Interviewer: The target is a DUF1508 domain-containing protein from Alphaproteobacteria: MNNITLAGPSLKINDPALRTGHISSPRRAIYMFEILRANAGGYFWRLKGANGETLCHSEVYTSKQSAQTGVDTAKRVAPLAQVHDRT

The starting antibody Fv is: VH: QVQLVQSGAEVKKPGSSVKVSCKASGYTFTKGFMNWVRQAPGQGLEYLGIIDPKKGDTNYNEKFKGRVTITADKSTSTAYMELSSLRSEDTAVYYCARNKLISGISTDAMDVWGQGTMVTVSS VL: DVVMTQSPLSLPVTLGQPASISCRSSQSLVDYDGENALYWFQQRPGQSPRRLIYQASNRASGVPDRFSGSGSGTDFTLKISRVEAEDVGVYYCMQAKHDPDTFGQGTKLEIK

Designer: The structures are modelled, so every effect on binding is a prediction, not a measurement.

Interviewer: Numbering sequentially along the heavy (HC) and light (LC) chains, can LC Y32R, in CDR-L1, be regarded as beneficial?

Designer: LC Tyr32 has no assignable partners, because the starting antibody isn't placed reliably on the target. The replacement is predicted to be inconsequential. Placement stays uncertain with arginine, and the parent sequence, our running best, stands.

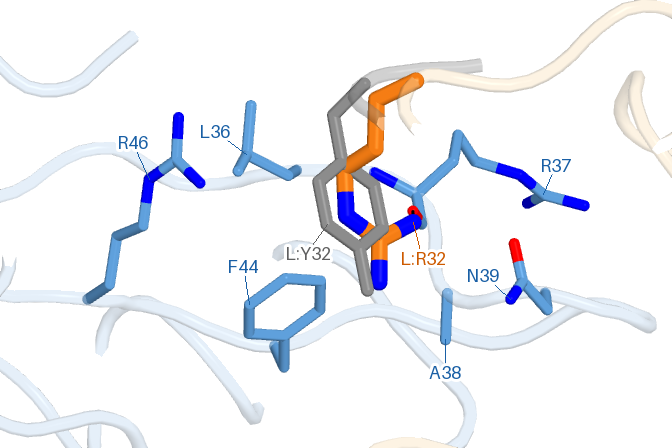
LC Y32R near target Leu36, Asn39 and Phe44, with the old side chain gray, the new one orange and the target blue. Only one of the repeated predictions is pictured each time, with dashes for its possible hydrogen bonds; the discussion ignores those that don't recur across predictions.

Interviewer: Would HC D52T, in CDR-H2, hurt how the antibody sticks?

Designer: What HC Asp52 touches is unclear, but yes, it's predicted to hurt. Threonine removes a negative charge, though no dependable structure shows whether that is the cause.

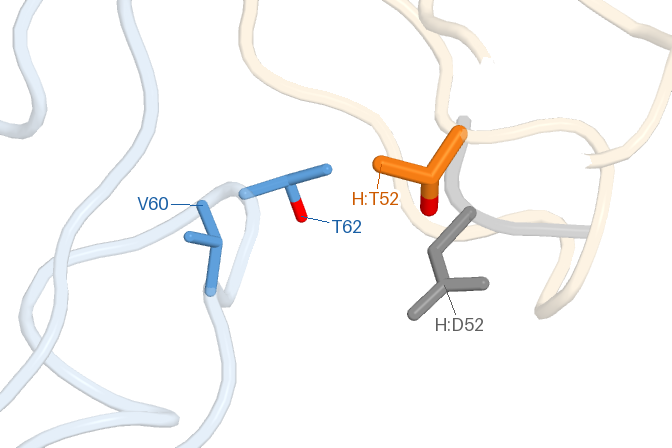
HC D52T near target Val60 and Thr62.

Interviewer: Good or bad for binding: HC D57L, in the same loop?

Designer: The partners of HC Asp57 are also unknown. Bad, by prediction. The complex stays unresolved, so a need for a polar side chain here is only a guess.

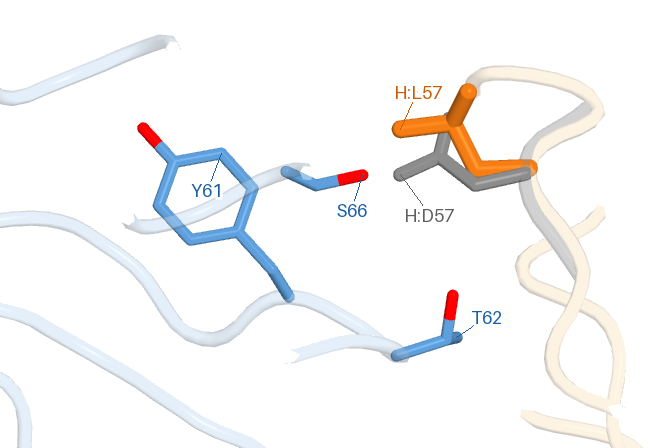
HC D57L beside target Tyr61, Thr62 and Ser66.

Interviewer: Will the target be bound less tightly after HC K55F?

Designer: HC Lys55, also in CDR-H2, has no trustworthy contacts to go on. Yes, less tightly, in the model. Phenylalanine trades a charge for a ring, but the docking is too uncertain to explain the loss.

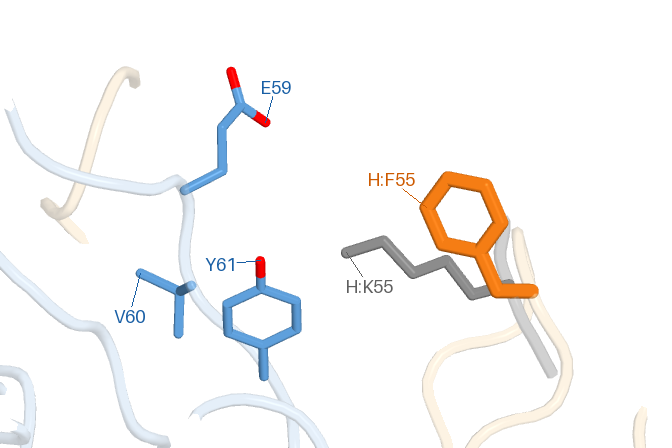
HC K55F beside target Glu59, Val60 and Tyr61.

Interviewer: HC N59G: good idea or bad idea?

Designer: I can't position HC Asn59 against the target either. Bad idea; predicted binding drops. No clear arrangement emerges, though glycine removes an amide and might loosen CDR-H2.

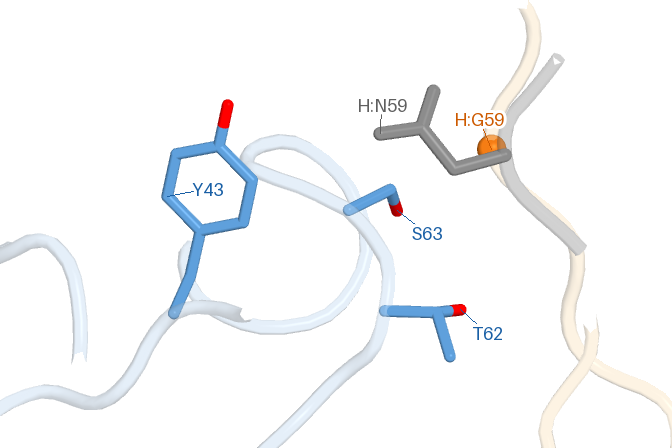
HC N59G near target Tyr43, Thr62 and Ser63.

Interviewer: Can you tell me whether LC A96T, in CDR-L3, improves or worsens binding?

Designer: The parent sequence is still the original, so the contacts of LC Ala96 are undefined. The replacement improves predicted binding and is carried forward. The antibody now has a credible position: LC Thr96 hydrogen-bonds through its backbone to target Arg37, bonds to the backbone of target Asn39, and rests against target Ala40. Its small hydroxyl-bearing side chain probably helps anchor that target loop.

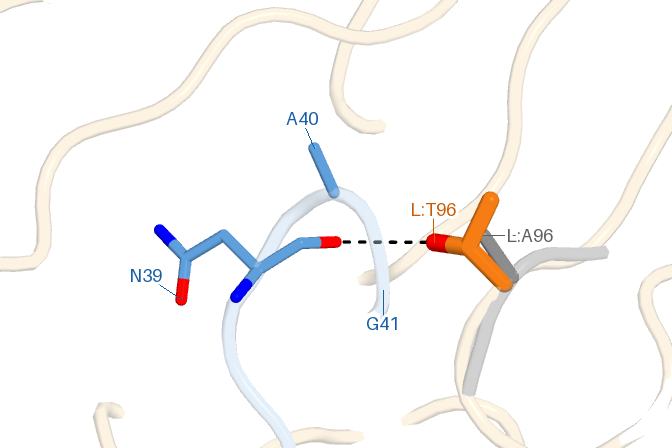
LC A96T beside target Asn39, Ala40 and Gly41.

Interviewer: Can HC G104T/LC D99Y be considered beneficial?

Designer: HC Gly104, in CDR-H3, grazes target His57, Glu59 and Val60. LC Asp99, in CDR-L3, forms a salt bridge with target Arg37 and a hydrogen bond to target Tyr43. No, the pair is predicted to be detrimental. HC Thr104 gains packing and a backbone bond to target Val60, but LC Tyr99 only brushes aspartate's former partners, and HC Asp57 and Ile105 lose contacts. The missing salt bridge may matter, though this round cannot separate the replacements.

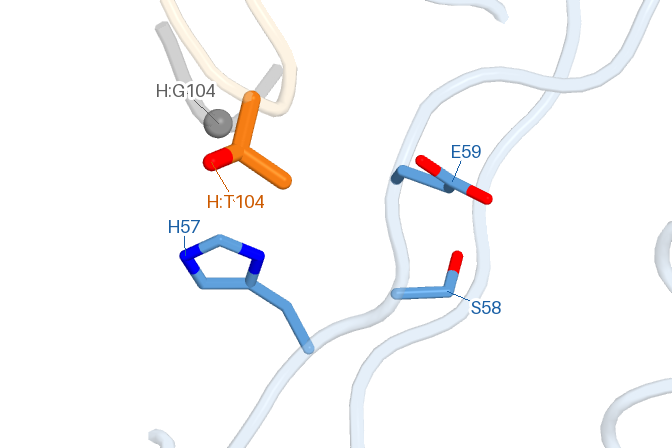
HC G104T beside target His57, Ser58 and Glu59.

Interviewer: Would LC Y32F hurt binding?

Designer: LC Tyr32 lies against target Leu36 and Phe44. No, the model suggests no real effect. Phenylalanine meets target Phe44 and Asn39, so the hydroxyl seems dispensable. The parent sequence keeps tyrosine.

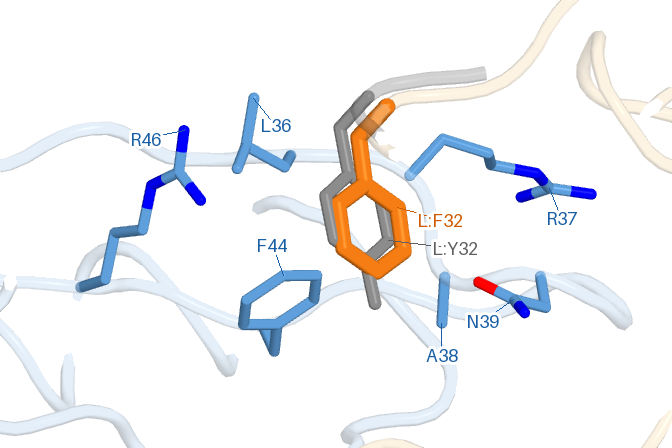
LC Y32F near target Leu36, Asn39 and Phe44.

Interviewer: Good or bad: HC N59H/LC Q55Y?

Designer: HC Asn59 bonds to the backbone of target Thr62 and nestles against target Ser63, while LC Gln55, in CDR-L2, skims target Asn39. Bad, as computed. The antibody loses its reliable placement. Either larger ring might crowd a target loop, but neither is tested alone.

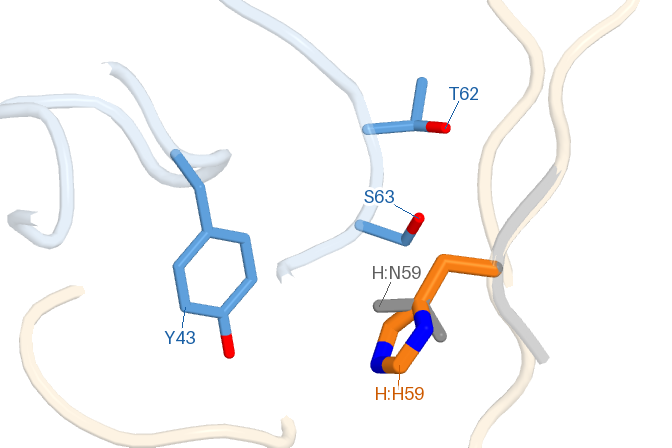
HC N59H near target Tyr43, Thr62 and Ser63.

Interviewer: Will the target be held less tightly after LC T96M?

Designer: LC Thr96 bonds to target Arg37 and Asn39 and touches target Ala40. Yes, weaker binding is expected. Methionine keeps only the packing, while LC Asp99 loses its salt bridge and HC Asn99 its bond to target Ala40. Hydrophobic bulk apparently cannot substitute for threonine's hydrogen bonding.

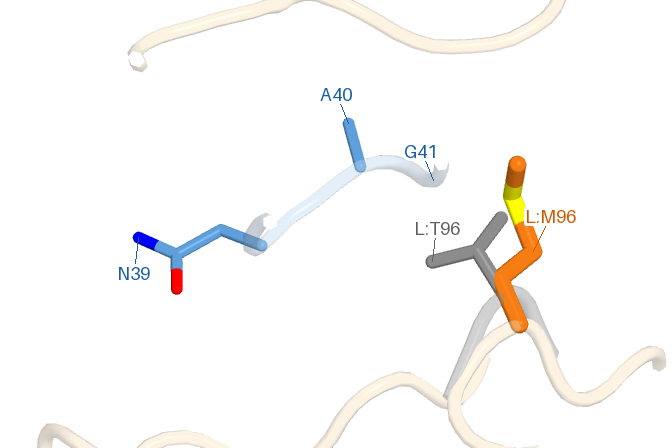
LC T96M beside target Asn39, Ala40 and Gly41.

Interviewer: LC D33A, in CDR-L1: good idea or bad?

Designer: LC Asp33 hydrogen-bonds to target Asn39. Neither, really; predicted binding holds steady. Alanine makes no lasting contact, but HC Thr107 picks up bonds to that same asparagine, which may compensate. Aspartate stays.

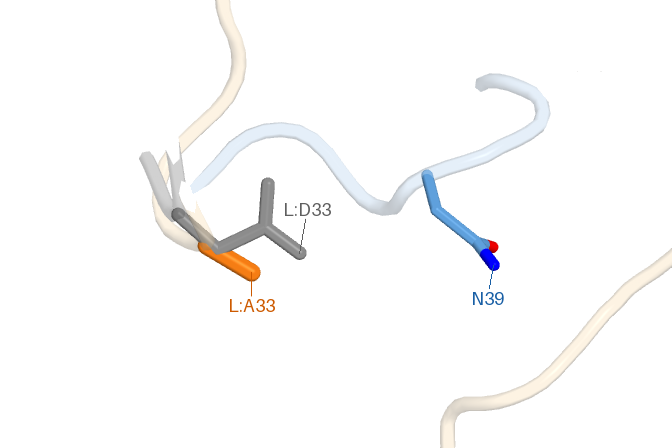
LC D33A beside target Asn39.

Interviewer: Does HC D108F, in CDR-H3, improve or worsen binding?

Designer: HC Asp108 scarcely reaches target Ala40. Neither; it looks neutral in the model and isn't kept. Phenylalanine is just as peripheral, so its ring probably finds little to cover. HC Asp57 and Thr107 each lose hydrogen bonding, without an evident cost.

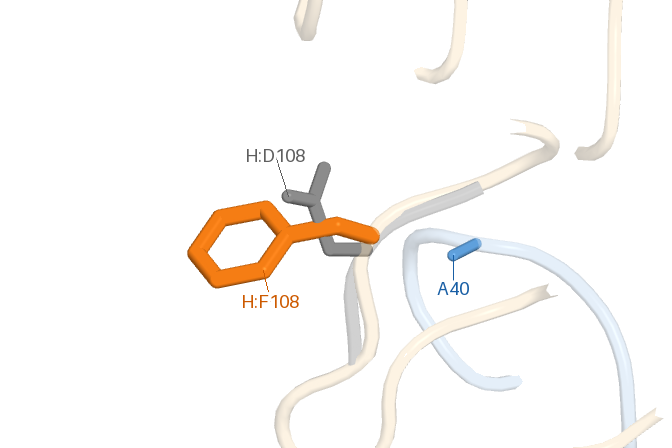
HC D108F near target Ala40.

Interviewer: Can LC D101E, in CDR-L3, be regarded as beneficial?

Designer: LC Asp101 forms a salt bridge with target Arg37. Yes, it is predicted to be beneficial, and it joins the parent sequence. Glutamate makes the same bridge, so the contacts don't explain the gain. Its extra methylene might let the charges meet with less strain.

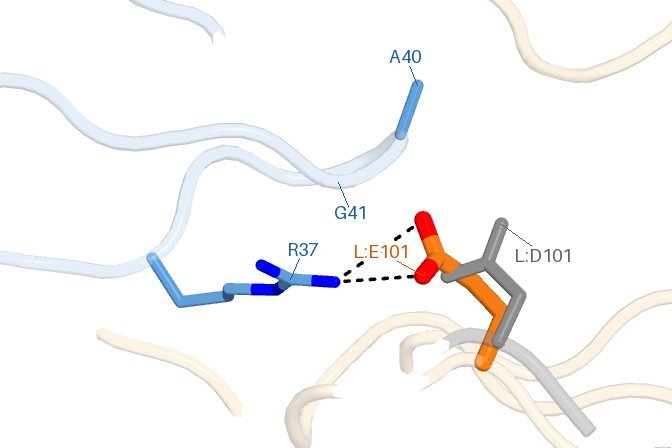
LC D101E near target Arg37, Ala40 and Gly41.

Interviewer: Would LC Y32S hurt how the antibody sticks?

Designer: LC Tyr32 still covers target Leu36 and Phe44. Yes, it's predicted to hurt. Serine touches only the leucine. New contacts nearby, including a salt bridge from LC Asp33 to target Arg46, apparently don't repay the lost aromatic packing.

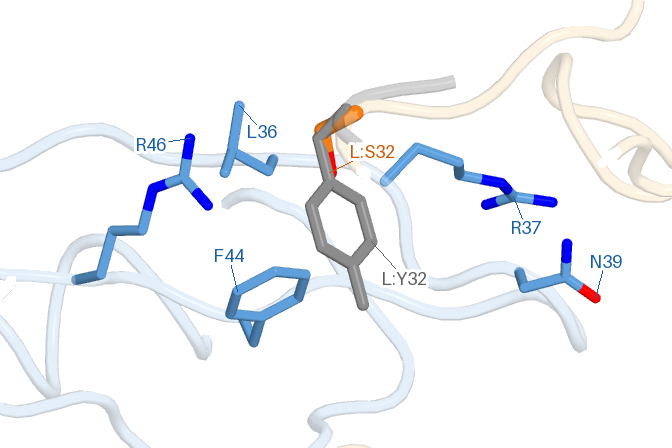
LC Y32S near target Leu36, Phe44 and Arg46.

Interviewer: Good or bad for binding: LC T96E/D99G?

Designer: LC Thr96 engages target Arg37, Asn39 and Ala40, and LC Asp99 holds target Arg37 and Tyr43. Bad, with a large predicted loss. The model no longer settles on a binding position. Glutamate may fit poorly in threonine's place while glycine removes a salt bridge, but their shares of the damage are unknown.

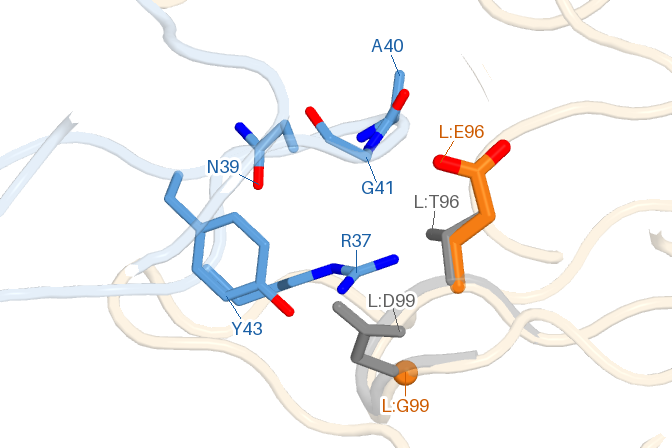
LC T96E/D99G near target Arg37, Asn39, Ala40 and Tyr43.

Interviewer: Will the target be bound less tightly after LC Y32K?

Designer: Again, LC Tyr32 sits against target Leu36 and Phe44. Yes, less tightly, by prediction. Lysine keeps both contacts and adds a hydrogen bond to target Asn39, so the contacts alone don't account for it. A ring may suit this hydrophobic patch better. Arginine's neutral result comes from a parent sequence with no settled placement, where that preference might not show.

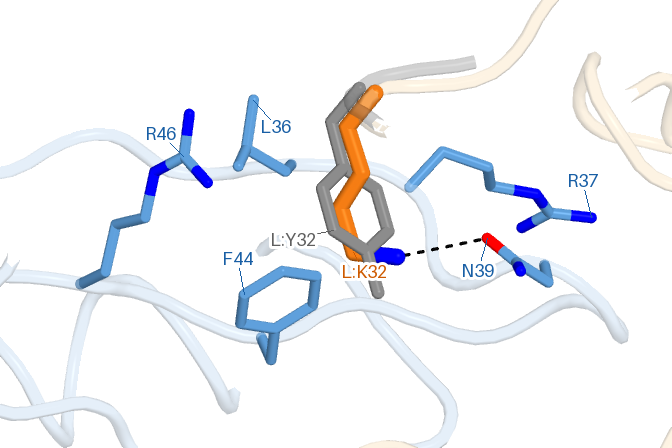
LC Y32K near target Leu36, Asn39 and Phe44.

Interviewer: HC T58K/LC K97W: good idea or bad idea?

Designer: HC Thr58, in CDR-H2, bonds through its backbone to target Thr62, and LC Lys97, in CDR-L3, just brushes target Arg37. Good idea; predicted affinity rises, and both are kept. HC Lys58 retains the backbone bond. LC Trp97 spreads over target Arg37, Ala38 and Asn39, its backbone bonding to the arginine.

Elsewhere, HC Lys54 gains a salt bridge to target Glu59, and HC Lys55 engages target Val60 and Tyr61. LC Tyr32 leaves target Phe44, while HC Asn99 and LC Tyr39 lose hydrogen bonds. Tryptophan's broad surface plausibly helps, but neither replacement can take the credit alone.

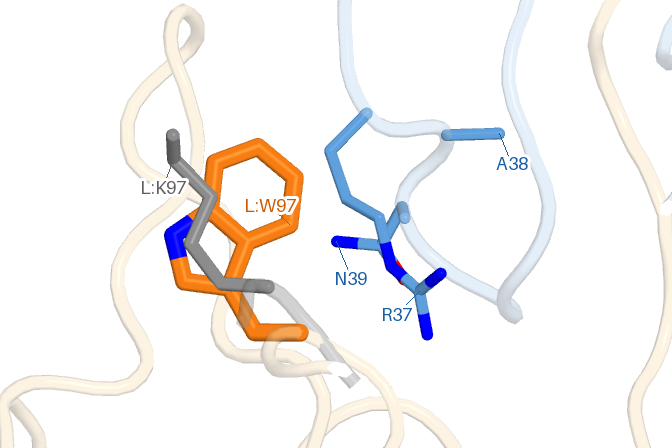
LC K97W beside target Arg37, Ala38 and Asn39.

Interviewer: Which design ranks best overall?

Designer: The one carrying HC T58K and LC A96T/K97W/D101E. Its predicted binding is far better than the starting antibody's, with moderate confidence in the interface.

Its sequence is: VH: QVQLVQSGAEVKKPGSSVKVSCKASGYTFTKGFMNWVRQAPGQGLEYLGIIDPKKGDKNYNEKFKGRVTITADKSTSTAYMELSSLRSEDTAVYYCARNKLISGISTDAMDVWGQGTMVTVSS VL: DVVMTQSPLSLPVTLGQPASISCRSSQSLVDYDGENALYWFQQRPGQSPRRLIYQASNRASGVPDRFSGSGSGTDFTLKISRVEAEDVGVYYCMQTWHDPETFGQGTKLEIK

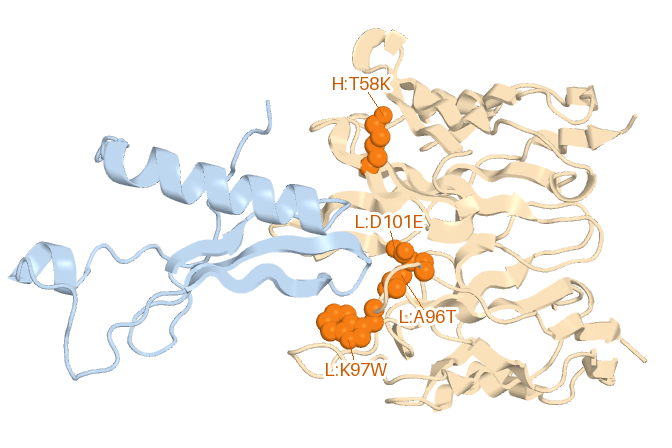
The whole final complex, with the target pale blue, the antibody pale orange and side chains that differ from the start as orange spheres.

Interviewer: What does this target want from a binder?

Designer: The predictions favor a CDR-L3 built around target Arg37 through Ala40. That means small, hydrogen-bonding threonine at LC 96 and acids at LC 99 and 101 to pair with the arginine, preferably glutamate at LC 101. Tryptophan fits at LC 97, at least alongside HC Lys58. Nearby, LC 32 favors an aromatic ring beside target Leu36.

Along target Glu59 through Ser63, the models favor a polar CDR-H2. HC Lys54 and Lys55 face the glutamate, HC Asp57 and Asn59 hydrogen-bond to target Thr62, and HC Asp52 is worth retaining. HC Phe33 and Ile105 add hydrophobic packing against target Val60.

The predictions argue against methionine at LC 96, serine or lysine at LC 32, and stripping polar side chains from CDR-H2. Removing the acid at LC 99 also looks risky, although that evidence comes only from paired replacements.